Interviewer: The target is a BrnT family toxin from Meiothermus ruber: MEVLNQMERAGTVLEMGGYWSLLPSADKNWEPNVIITAEIEGKIRRKHNVRPQEVHQALADPKRRSRPVMSEGENPVALVVGSTDAGRKLTMIVILLPDSLYLVSARTARAREIAEVHYE

The starting minibinder is: SKEIEEFIKKIMRILESGKYSIEILEKLIEKIEKLLKENGPNYVLKWFKYIVKQRLKSLKKEQSQ

Here is the predicted structure of the unmutated complex.
């Protein structure tokens, strides 16, 4: 994965608009079901003051950006940055299932994460 | 590996161009699966497999009206 690391570090991904933007932000037909369990809902509410409505809004953000996250399972994991209707920027960790997204975590996006995926 | 890195660049260019067909996307998936089998687990290839499959699903949906 040296090329991928090089592209991230050298800013090549920035100049090309990045594969970080390829997760369906460019595809209007992608409308996956979002799975938020009661446990995760409680956790993101308590730890980060994030509600399920905000997650749905941020994942529906047409400008959303994402990148892969290292994972050992069968399904890929992504970091996704998007904005709620109120303009709150969220960082969300999701497992990418064939017909749905499984929410693992959601919190207020950090400046580093916003910059890393080129969210504007 | 160099082969995987060059292929990822190719996938990115194809997807960003918007100039692809069902046949092209299916061939990309076949090659991703081949590379995973030959080289073992790779989370970036797993990611691109998902991305290409989603684009394929969308394209088939548009053509089946």
């Amino acid at each position: 994965m040296e090329v991928l690391n090089q592209m991230e570090r050298a800013g090549t991904v920035l100049e090309m608009g990045g594969y970080w933007s390829l997760l369906p932000s460019a595809d209007k037909n992608w409308e996956p079901n979002v799975i938020i369990t009661a446990e995760i809902e409680g956790k993101i509410r308590r730890k980060h003051n994030v509600r399920p409505q905000e997650v749905h809004q941020a994942l529906a953000d047409p400008k959303r950006r994402s990148r892969p996250v290292m994972s050992e399972g069968e399904n890929p994991v992504a970091l996704v940055v998007g904005s709620t209707d109120a303009g709150r920027k969220l960082t969300m960790i999701v497992i990418l299932l064939p017909d749905s997204l499984y929410l693992v975590s959601a919190r207020t996006a950090r400046a580093r994460e916003i910059a890393e995926v080129h969210y504007e | 590996s160099k082969e995987i890195e060059e292929f990822i660049k190719k996938i990115m260019r194809i997807l960003e161009s918007g100039k692809y067909s069902i046949e092209i996307l299916e061939k990309l998936i076949e090659k991703i699966e081949k590379l995973l089998k030959e080289n073992g687990p790779n989370y970036v290839l797993k990611w691109f497999k998902y991305i290409v499959k989603q684009r394929l699903k969308s394209l088939k949906k548009e053509q089946s009206q």

Designer: The structures and effects discussed here are plausible predictions from a structural model, and none is verified by measurement.

Interviewer: The first step is p.Glu5Phe/p.Lys46Arg/p.Tyr50Leu. Binder Glu5 grazes target Val3, Lys46 hydrogen-bonds to the target's Ser71–Gly73 loop, and Tyr50 lies against target Leu23, Pro76, Leu96 and Leu97. Does this compromise recognition?

Designer: Yes, predicted recognition is severely compromised, and no reliable pose emerges. Leucine may be too small to replace the ring, but the three mutations can't be separated. The starting design remains the parent sequence.

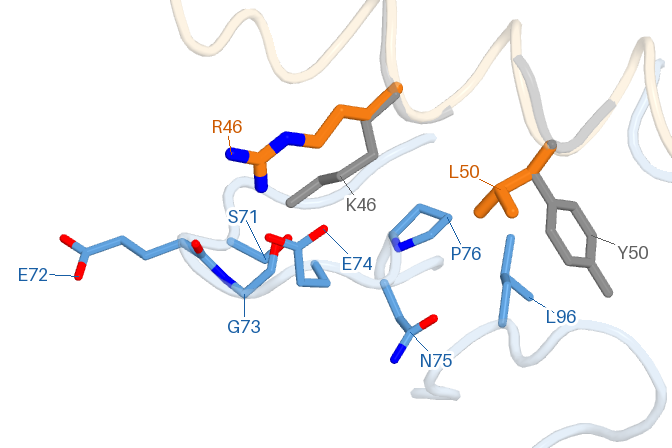
Mutations p.Tyr50Leu/p.Lys46Arg overlaid on the parent pose near target Ser71, Pro76 and Leu96, with old side chains gray, new ones orange and target residues blue. Dashes in these pictures mark polar contacts in a single prediction; some don't hold up in repeat predictions, and the text doesn't count them.

Interviewer: Next is p.Trp47Phe/p.Lys61Arg, both in helix 3. Trp47 contacts target Leu23, Arg67 and Pro68, while Lys61 has no steady partner. Is this a gain-of-affinity change?

Designer: Yes, predicted affinity improves, and both mutations carry forward. Phe47 trades Leu23 for target Ala78 and Leu96, perhaps because the smaller ring settles better against the strands. Arg61 forms a salt bridge with target Asp27. Either could contribute.

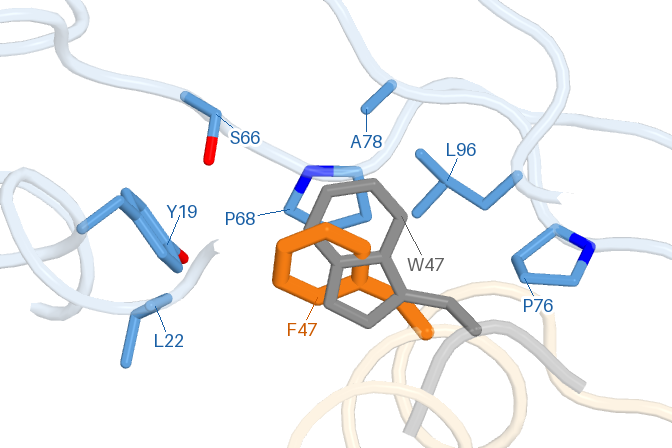
Mutation p.Trp47Phe beside target Pro68, Ala78 and Leu96.

Interviewer: Take p.Ile8Val/p.Phe47Met/p.Gln54Ile. Ile8 brushes target Val3 and Met7, Phe47 occupies that strand patch, and Gln54 hydrogen-bonds to the target's Pro98 backbone. Does the variant retain, exceed or fall short of the parent's binding?

Designer: It falls far short in the prediction and is dropped. Val8 has no steady contact, and Met47 exchanges target Arg67 for Pro76. Ile54 touches target Pro24 and Trp30, but its side chain cannot hydrogen-bond. Losing both a rigid ring and a polar anchor probably outweighs the new packing.

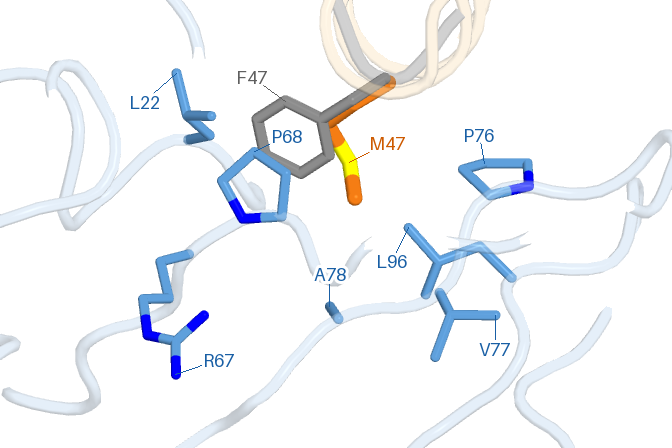
Mutation p.Phe47Met among target Arg67, Pro68, Pro76 and Leu96.

Interviewer: In p.Tyr43Pro/p.Ile51Asn/p.Arg61Lys, Tyr43 starts against target Leu4 and Pro68 through Met70, Ile51 against target Leu22 and Leu23, and Arg61 paired with target Asp27. Is recognition compromised?

Designer: Yes, modelled recognition weakens, so the parent stays. Pro43 keeps only Met70, Asn51 just skims Leu23, and the salt bridge disappears. Binder Lys46 also loses its bonds to target Ser71, suggesting that Tyr43 helps seat this end of the helix.

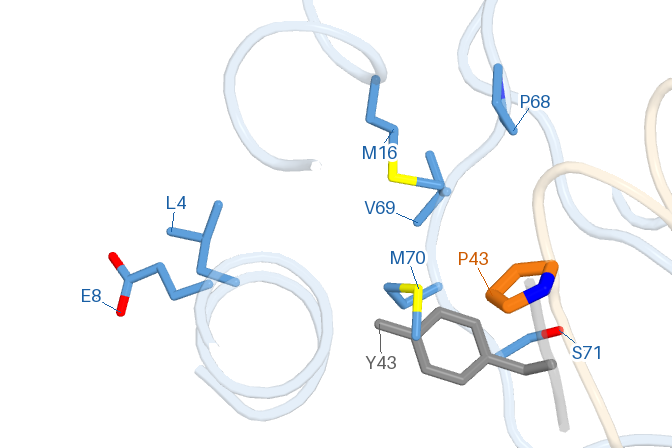
Mutation p.Tyr43Pro near target Pro68, Val69 and Met70.

Interviewer: Is p.Lys2Asp/p.Val44Ile a gain-of-affinity change? Lys2 has no lasting target contact, and Val44 touches target Leu4 and Pro68.

Designer: No, predicted affinity is essentially unchanged, and neither mutation is kept. Asp2 stays unengaged, while Ile44 retains only Pro68. The extra methylene apparently adds nothing useful.

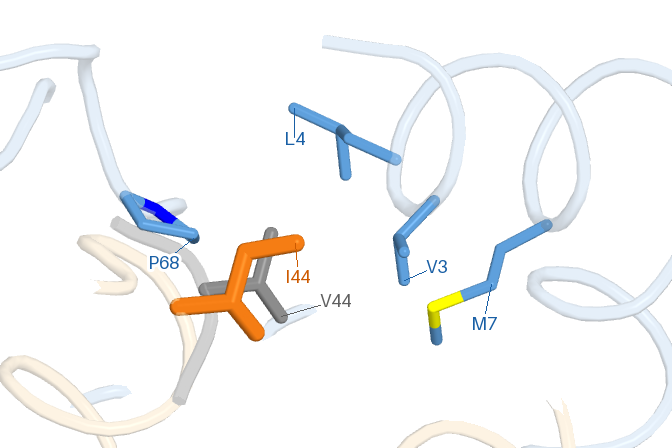
Mutation p.Val44Ile near target Leu4 and Pro68.

Interviewer: With p.Lys46Met/p.Phe47Ile, the residues replaced are the lysine bonded to target Ser71 and Gly73 and the ring on target Arg67, Pro68, Ala78 and Leu96. How does binding compare with the parent's?

Designer: It is predicted to fall far short, with no dependable pose, and the parent stands. Methionine lacks the amine that donates those hydrogen bonds, and branched isoleucine lacks a flat face. Either loss might be responsible.

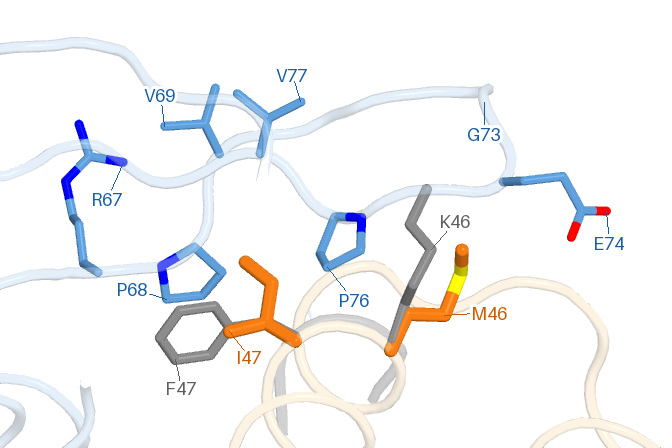
Mutations p.Lys46Met/p.Phe47Ile overlaid on the parent pose near target Arg67, Pro68 and Gly73.

Interviewer: Consider p.Phe47Glu/p.Tyr50Trp. Both old rings touch target Leu96, and Tyr50 also meets target Pro76 and hydrogen-bonds to the target's Leu97 backbone. Does this compromise recognition?

Designer: Yes, predicted recognition declines, and the variant is set aside. The binder adopts a different pose, with Glu47 engaging target Lys43 and Ser105, and Trp50 against target Glu39, Ile40 and Lys43. A charge probably suits the original, largely nonpolar patch poorly. Since the binder moves, this says little about tryptophan at the original site.

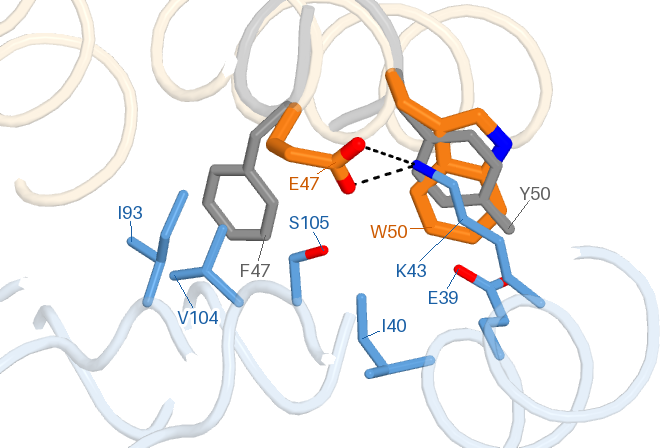
Mutations p.Phe47Glu/p.Tyr50Trp near target Glu39, Ile40, Lys43 and Ser105, with the old binder overlaid on the new pose.

Interviewer: What about p.Lys46Ser/p.Phe47Ser? Lys46 lies along target Asn75 and Pro76 while bonding to that loop, and Phe47 covers target Pro68 and Leu96. Is affinity gained?

Designer: No, predicted affinity drops sharply and no convincing pose forms, so the parent is kept. Serine is presumably too short either to reach the loop or to cover the nonpolar surface.

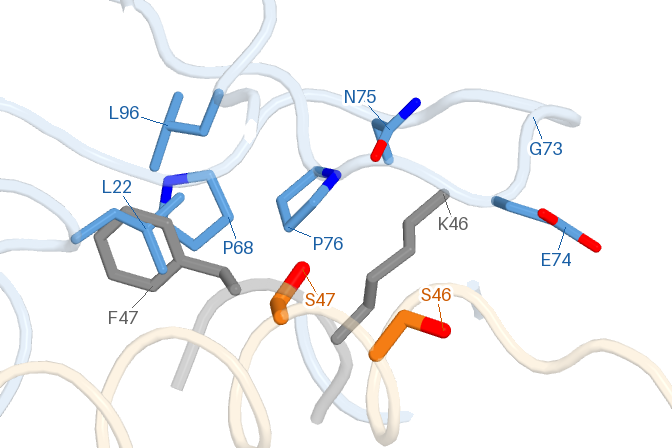
Mutations p.Phe47Ser/p.Lys46Ser near target Pro68, Gly73, Pro76 and Leu96.

Interviewer: Now p.Glu16Lys/p.Tyr50Met. Glu16, in helix 1, has no steady partner, while Tyr50 rests on target Pro76, Leu96 and Leu97. Does this retain, exceed or fall short of the parent's binding?

Designer: It falls far short in the model, without a trustworthy pose, and is discarded. Like leucine, methionine removes the ring at position 50, so hydrophobicity alone may be insufficient. The charge reversal could also matter.

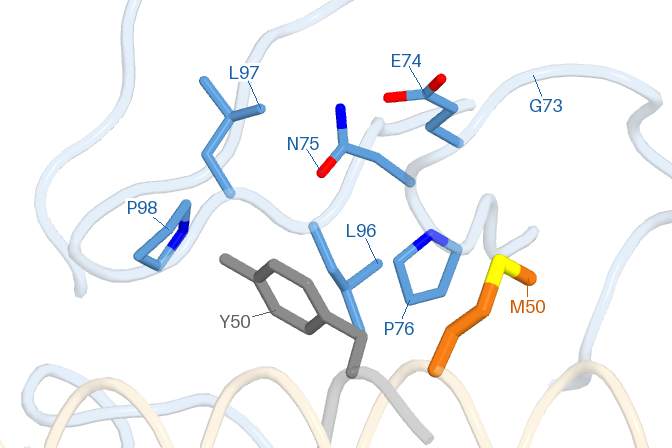
Mutation p.Tyr50Met near target Pro76, Leu96 and Leu97.

Interviewer: Does p.Phe47Leu/p.Ser58Gly compromise recognition? Phe47 sits on the target's strand patch, and Ser58 hydrogen-bonds to target Asp27.

Designer: Yes, predicted recognition suffers badly, and the parent is unchanged. Leu47 touches only target Pro68 and Pro76, and Gly58 has no steady contact. Leucine seems to underfill the patch, and glycine may also loosen the helix.

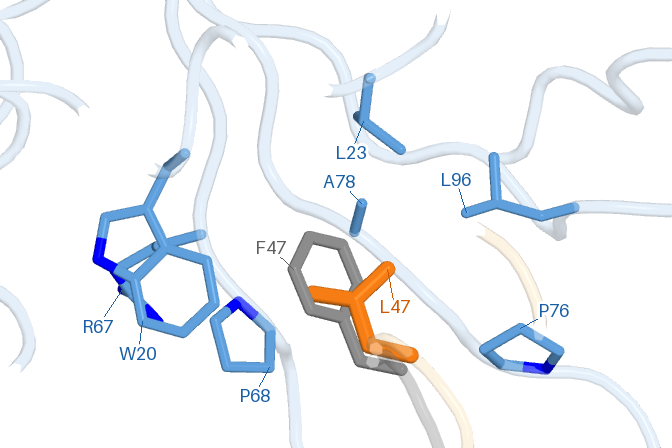
Mutation p.Phe47Leu among target Pro68, Pro76, Ala78 and Leu96.

Interviewer: Then p.Glu16Tyr/p.Arg61Glu replaces the unengaged Glu16 and the arginine paired with target Asp27. Is this a gain in affinity?

Designer: No, computed affinity is about the same, and neither mutation carries forward. The pose shifts, Tyr16 grazes target Arg65, and Glu61 finds no partner. That salt bridge appears dispensable, at least in this combination.

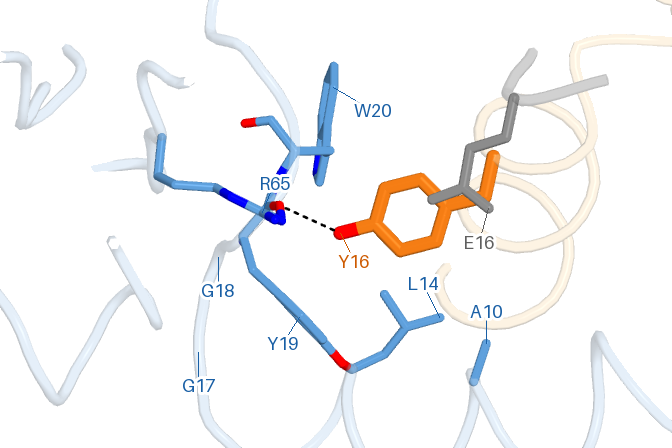
Mutation p.Glu16Tyr near target Tyr19, Trp20 and Arg65.

Interviewer: In p.Ile8Val/p.Ile51Asn/p.Ser58Ile, the old residues lightly touch target Val3 and Met7, lie on target Leu22 and Leu23, and bond to target Asp27, respectively. Where does binding stand against the parent's?

Designer: It is predicted to exceed it, and this becomes the parent sequence. Val8 has no steady contact. Asn51 rests on Leu22 and hydrogen-bonds to the Leu23 backbone, while Ile58 covers target Pro24 and Trp30. The other two mutations appeared earlier in weaker variants, so that nonpolar contact is a plausible cause, though it isn't isolated.

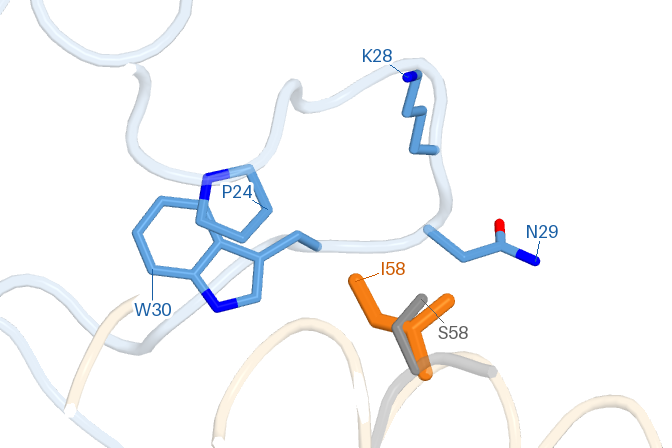
Mutation p.Ser58Ile near target Pro24 and Trp30, with the old binder overlaid on the new pose.

Interviewer: Next comes p.Val8Pro/p.Tyr50Asp/p.Lys57Tyr. Val8 is unengaged, Tyr50 contacts target Leu23, Pro76, Leu96 and Leu97, and Lys57 bonds to the target's Pro98 backbone and pairs with its Asp99. Is recognition compromised?

Designer: Yes, heavily in the prediction, which yields no credible pose. The parent stays. Proline may disrupt helix 1, aspartate would put a charge among leucines, and tyrosine cannot form the salt bridge. Any of these could contribute.

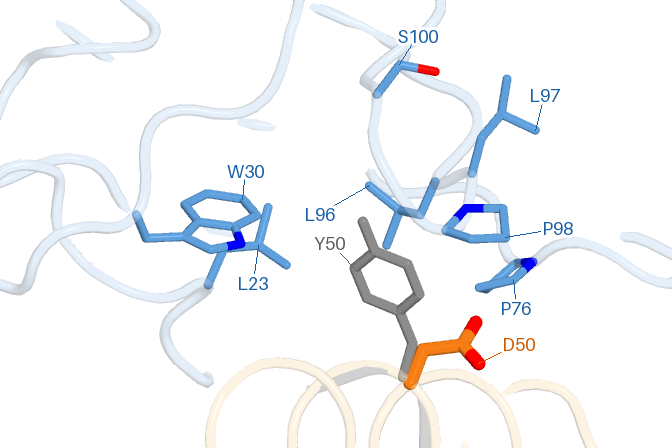
Mutation p.Tyr50Asp overlaid on the parent pose near target Leu23, Pro76 and Leu96.

Interviewer: Is p.Tyr50Trp/p.Asn51Gln a gain-of-affinity change? Tyr50 sits among those same target leucines and Pro76, and Asn51 meets target Leu22 and the Leu23 backbone.

Designer: Yes, predicted affinity improves, and both mutations join the parent sequence. Trp50 keeps the hydrogen bond to the target's Leu97 backbone and extends to target Trp30 and Leu101. The longer Gln51 hydrogen-bonds to target Ser66. With Phe47 in place, the larger ring probably fills this hydrophobic site better, although glutamine may share the credit.

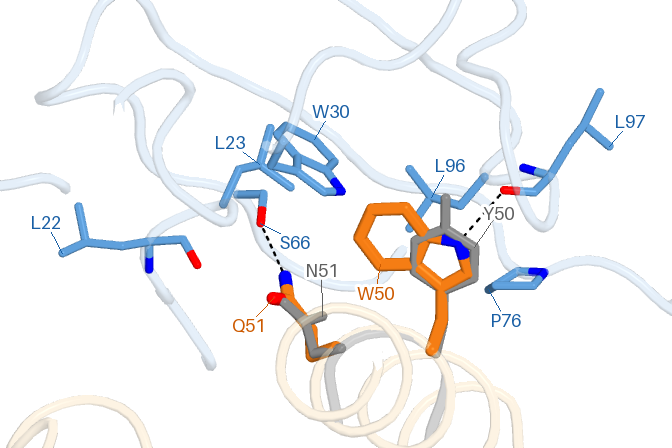
Mutations p.Tyr50Trp/p.Asn51Gln among target Leu23, Trp30, Ser66 and Leu96.

Interviewer: Take p.Glu16Gln/p.Phe47Met. In this parent, Glu16 forms a salt bridge with target Arg65, and Phe47 spans target Ser66 through Pro68, Ala78 and Leu96. Does the variant retain, exceed or fall short of its binding?

Designer: It is expected to fall far short and isn't kept. Neutral Gln16 loses the bridge and rests on target Trp20. Met47 gives up Ser66 and Arg67, and binder Gln51 loses its Ser66 bond. Methionine again seems a poor substitute for the ring, though the lost charge may count too.

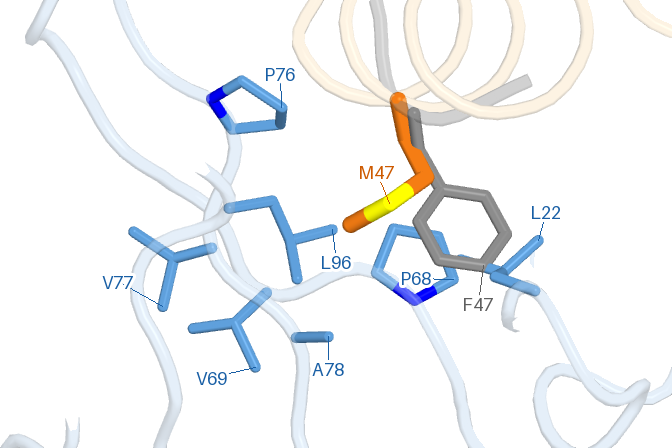
Mutation p.Phe47Met near target Pro68, Pro76, Ala78 and Leu96.

Interviewer: Does p.Glu5Asp/p.Lys46Arg compromise recognition? Glu5 skims target Tyr19, while Lys46 bonds to target Ser71 and Gly73 and lies along Asn75 and Pro76.

Designer: No, predicted recognition is about the same, and the parent is retained. Asp5 hydrogen-bonds to Tyr19, and Arg46 keeps only the Gly73 backbone bond. Another long, positive donor seems tolerable here, which hints that the first step's loss came from its other mutations.

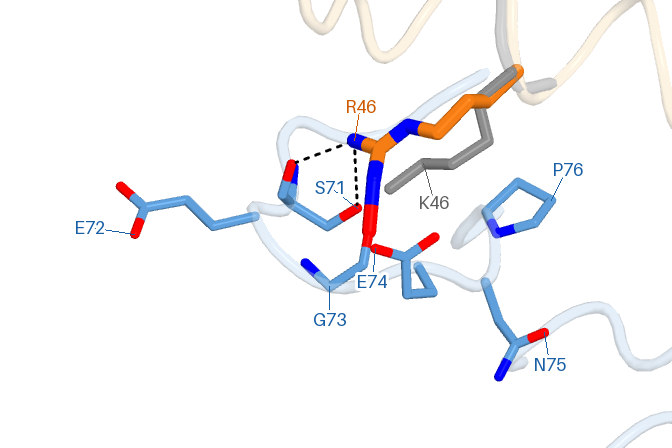
Mutation p.Lys46Arg beside the target loop from Ser71 to Pro76.

Interviewer: With p.Tyr43Thr/p.Gln51Glu, Tyr43 starts on target Pro68, Val69 and Met70, and Gln51 bonded to target Ser66. Is affinity gained?

Designer: No, modelled affinity is reduced, so neither is adopted. Thr43 keeps only Met70, Glu51 just brushes target Leu23 and Ser66, and binder Lys46 slips off target Asn75 and Pro76. As with proline, a small residue at 43 may leave the lysine less well supported, and a charge at 51 may add a cost.

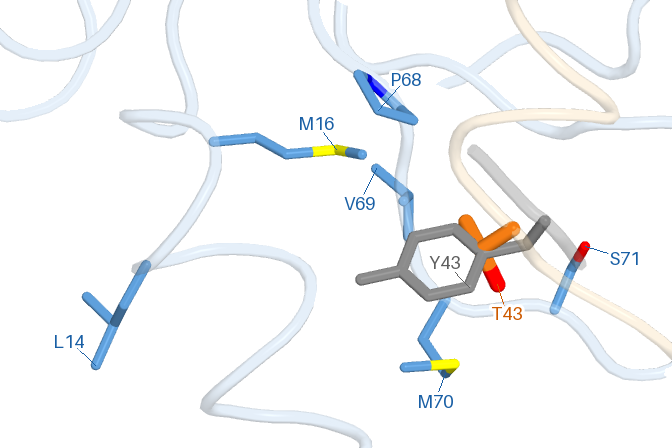
Mutation p.Tyr43Thr near target Pro68, Val69 and Met70.

Interviewer: In p.Phe47Trp/p.Arg55Ala, Phe47 reaches target Ala78 and Leu96, while Arg55 bonds to the target's Leu22 backbone and lies against its Pro24. How does binding compare with the parent's?

Designer: It falls far short in the prediction and is dropped. The pose shifts, Trp47 misses Ala78 and Leu96, and Ala55 has no steady contact. Binder Val44 and Phe48 also leave target Tyr19. The starting design accommodated Trp47, so losing the arginine may matter considerably, but the two aren't separated.

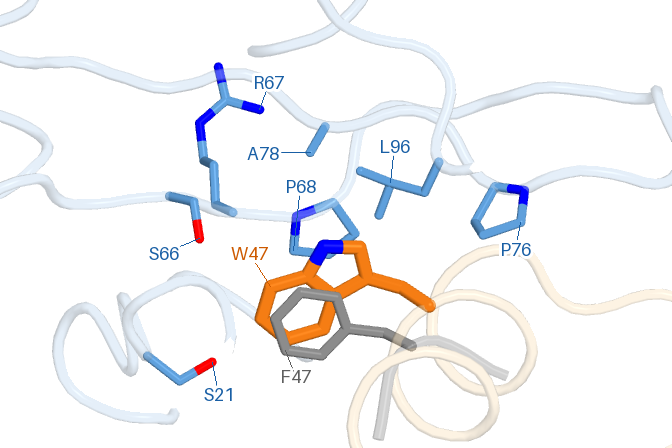
Mutation p.Phe47Trp among target Ser66, Arg67, Pro68 and Pro76.

Interviewer: Which design is best overall?

Designer: The one carrying p.Ile8Val/p.Trp47Phe/p.Tyr50Trp/p.Ile51Gln/p.Ser58Ile/p.Lys61Arg relative to the start. Its predicted binding is far better, and its interface is modelled with confidence: SKEIEEFVKKIMRILESGKYSIEILEKLIEKIEKLLKENGPNYVLKFFKWQVKQRLKILKREQSQ

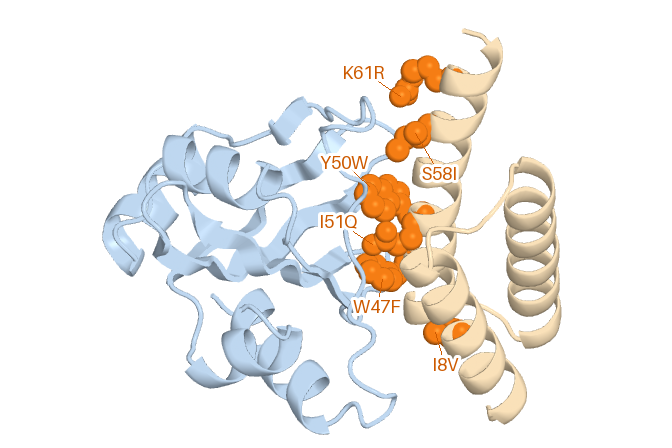
The final complex, with the target pale blue, the binder pale orange and side chains that differ from the start as orange spheres.

Interviewer: What does this target want from a binder?

Designer: The predictions favor an interface carried by helix 3, with two aromatic residues at its center: Phe47 on the target's Ser66–Pro68 strand, Ala78 and Leu96, and Trp50 among target Leu23, Trp30, Pro76 and Leu101. At one end, they favor a broad ring at binder position 43 and a long, positive donor at 46 for the target's Gly73 loop. At the other, nonpolar Ile58 covers target Trp30.

Binder Gln51, Gln54, Arg55 and Lys57 add hydrogen bonds, mostly to exposed target backbone, with Lys57 also pairing with target Asp99. Binder Val8, Met12, Val44 and Phe48 gather around target Tyr19, and Glu16 pairs with target Arg65. Positions 2 and 61 seem more permissive.

The predictions argue against nonaromatic residues at 47 or 50, small ones at 43, and removing the donors at 46, 54, 55 or 57. Since these mutations always come in groups, the recurring pattern at 47 and 50 is the firmest guide.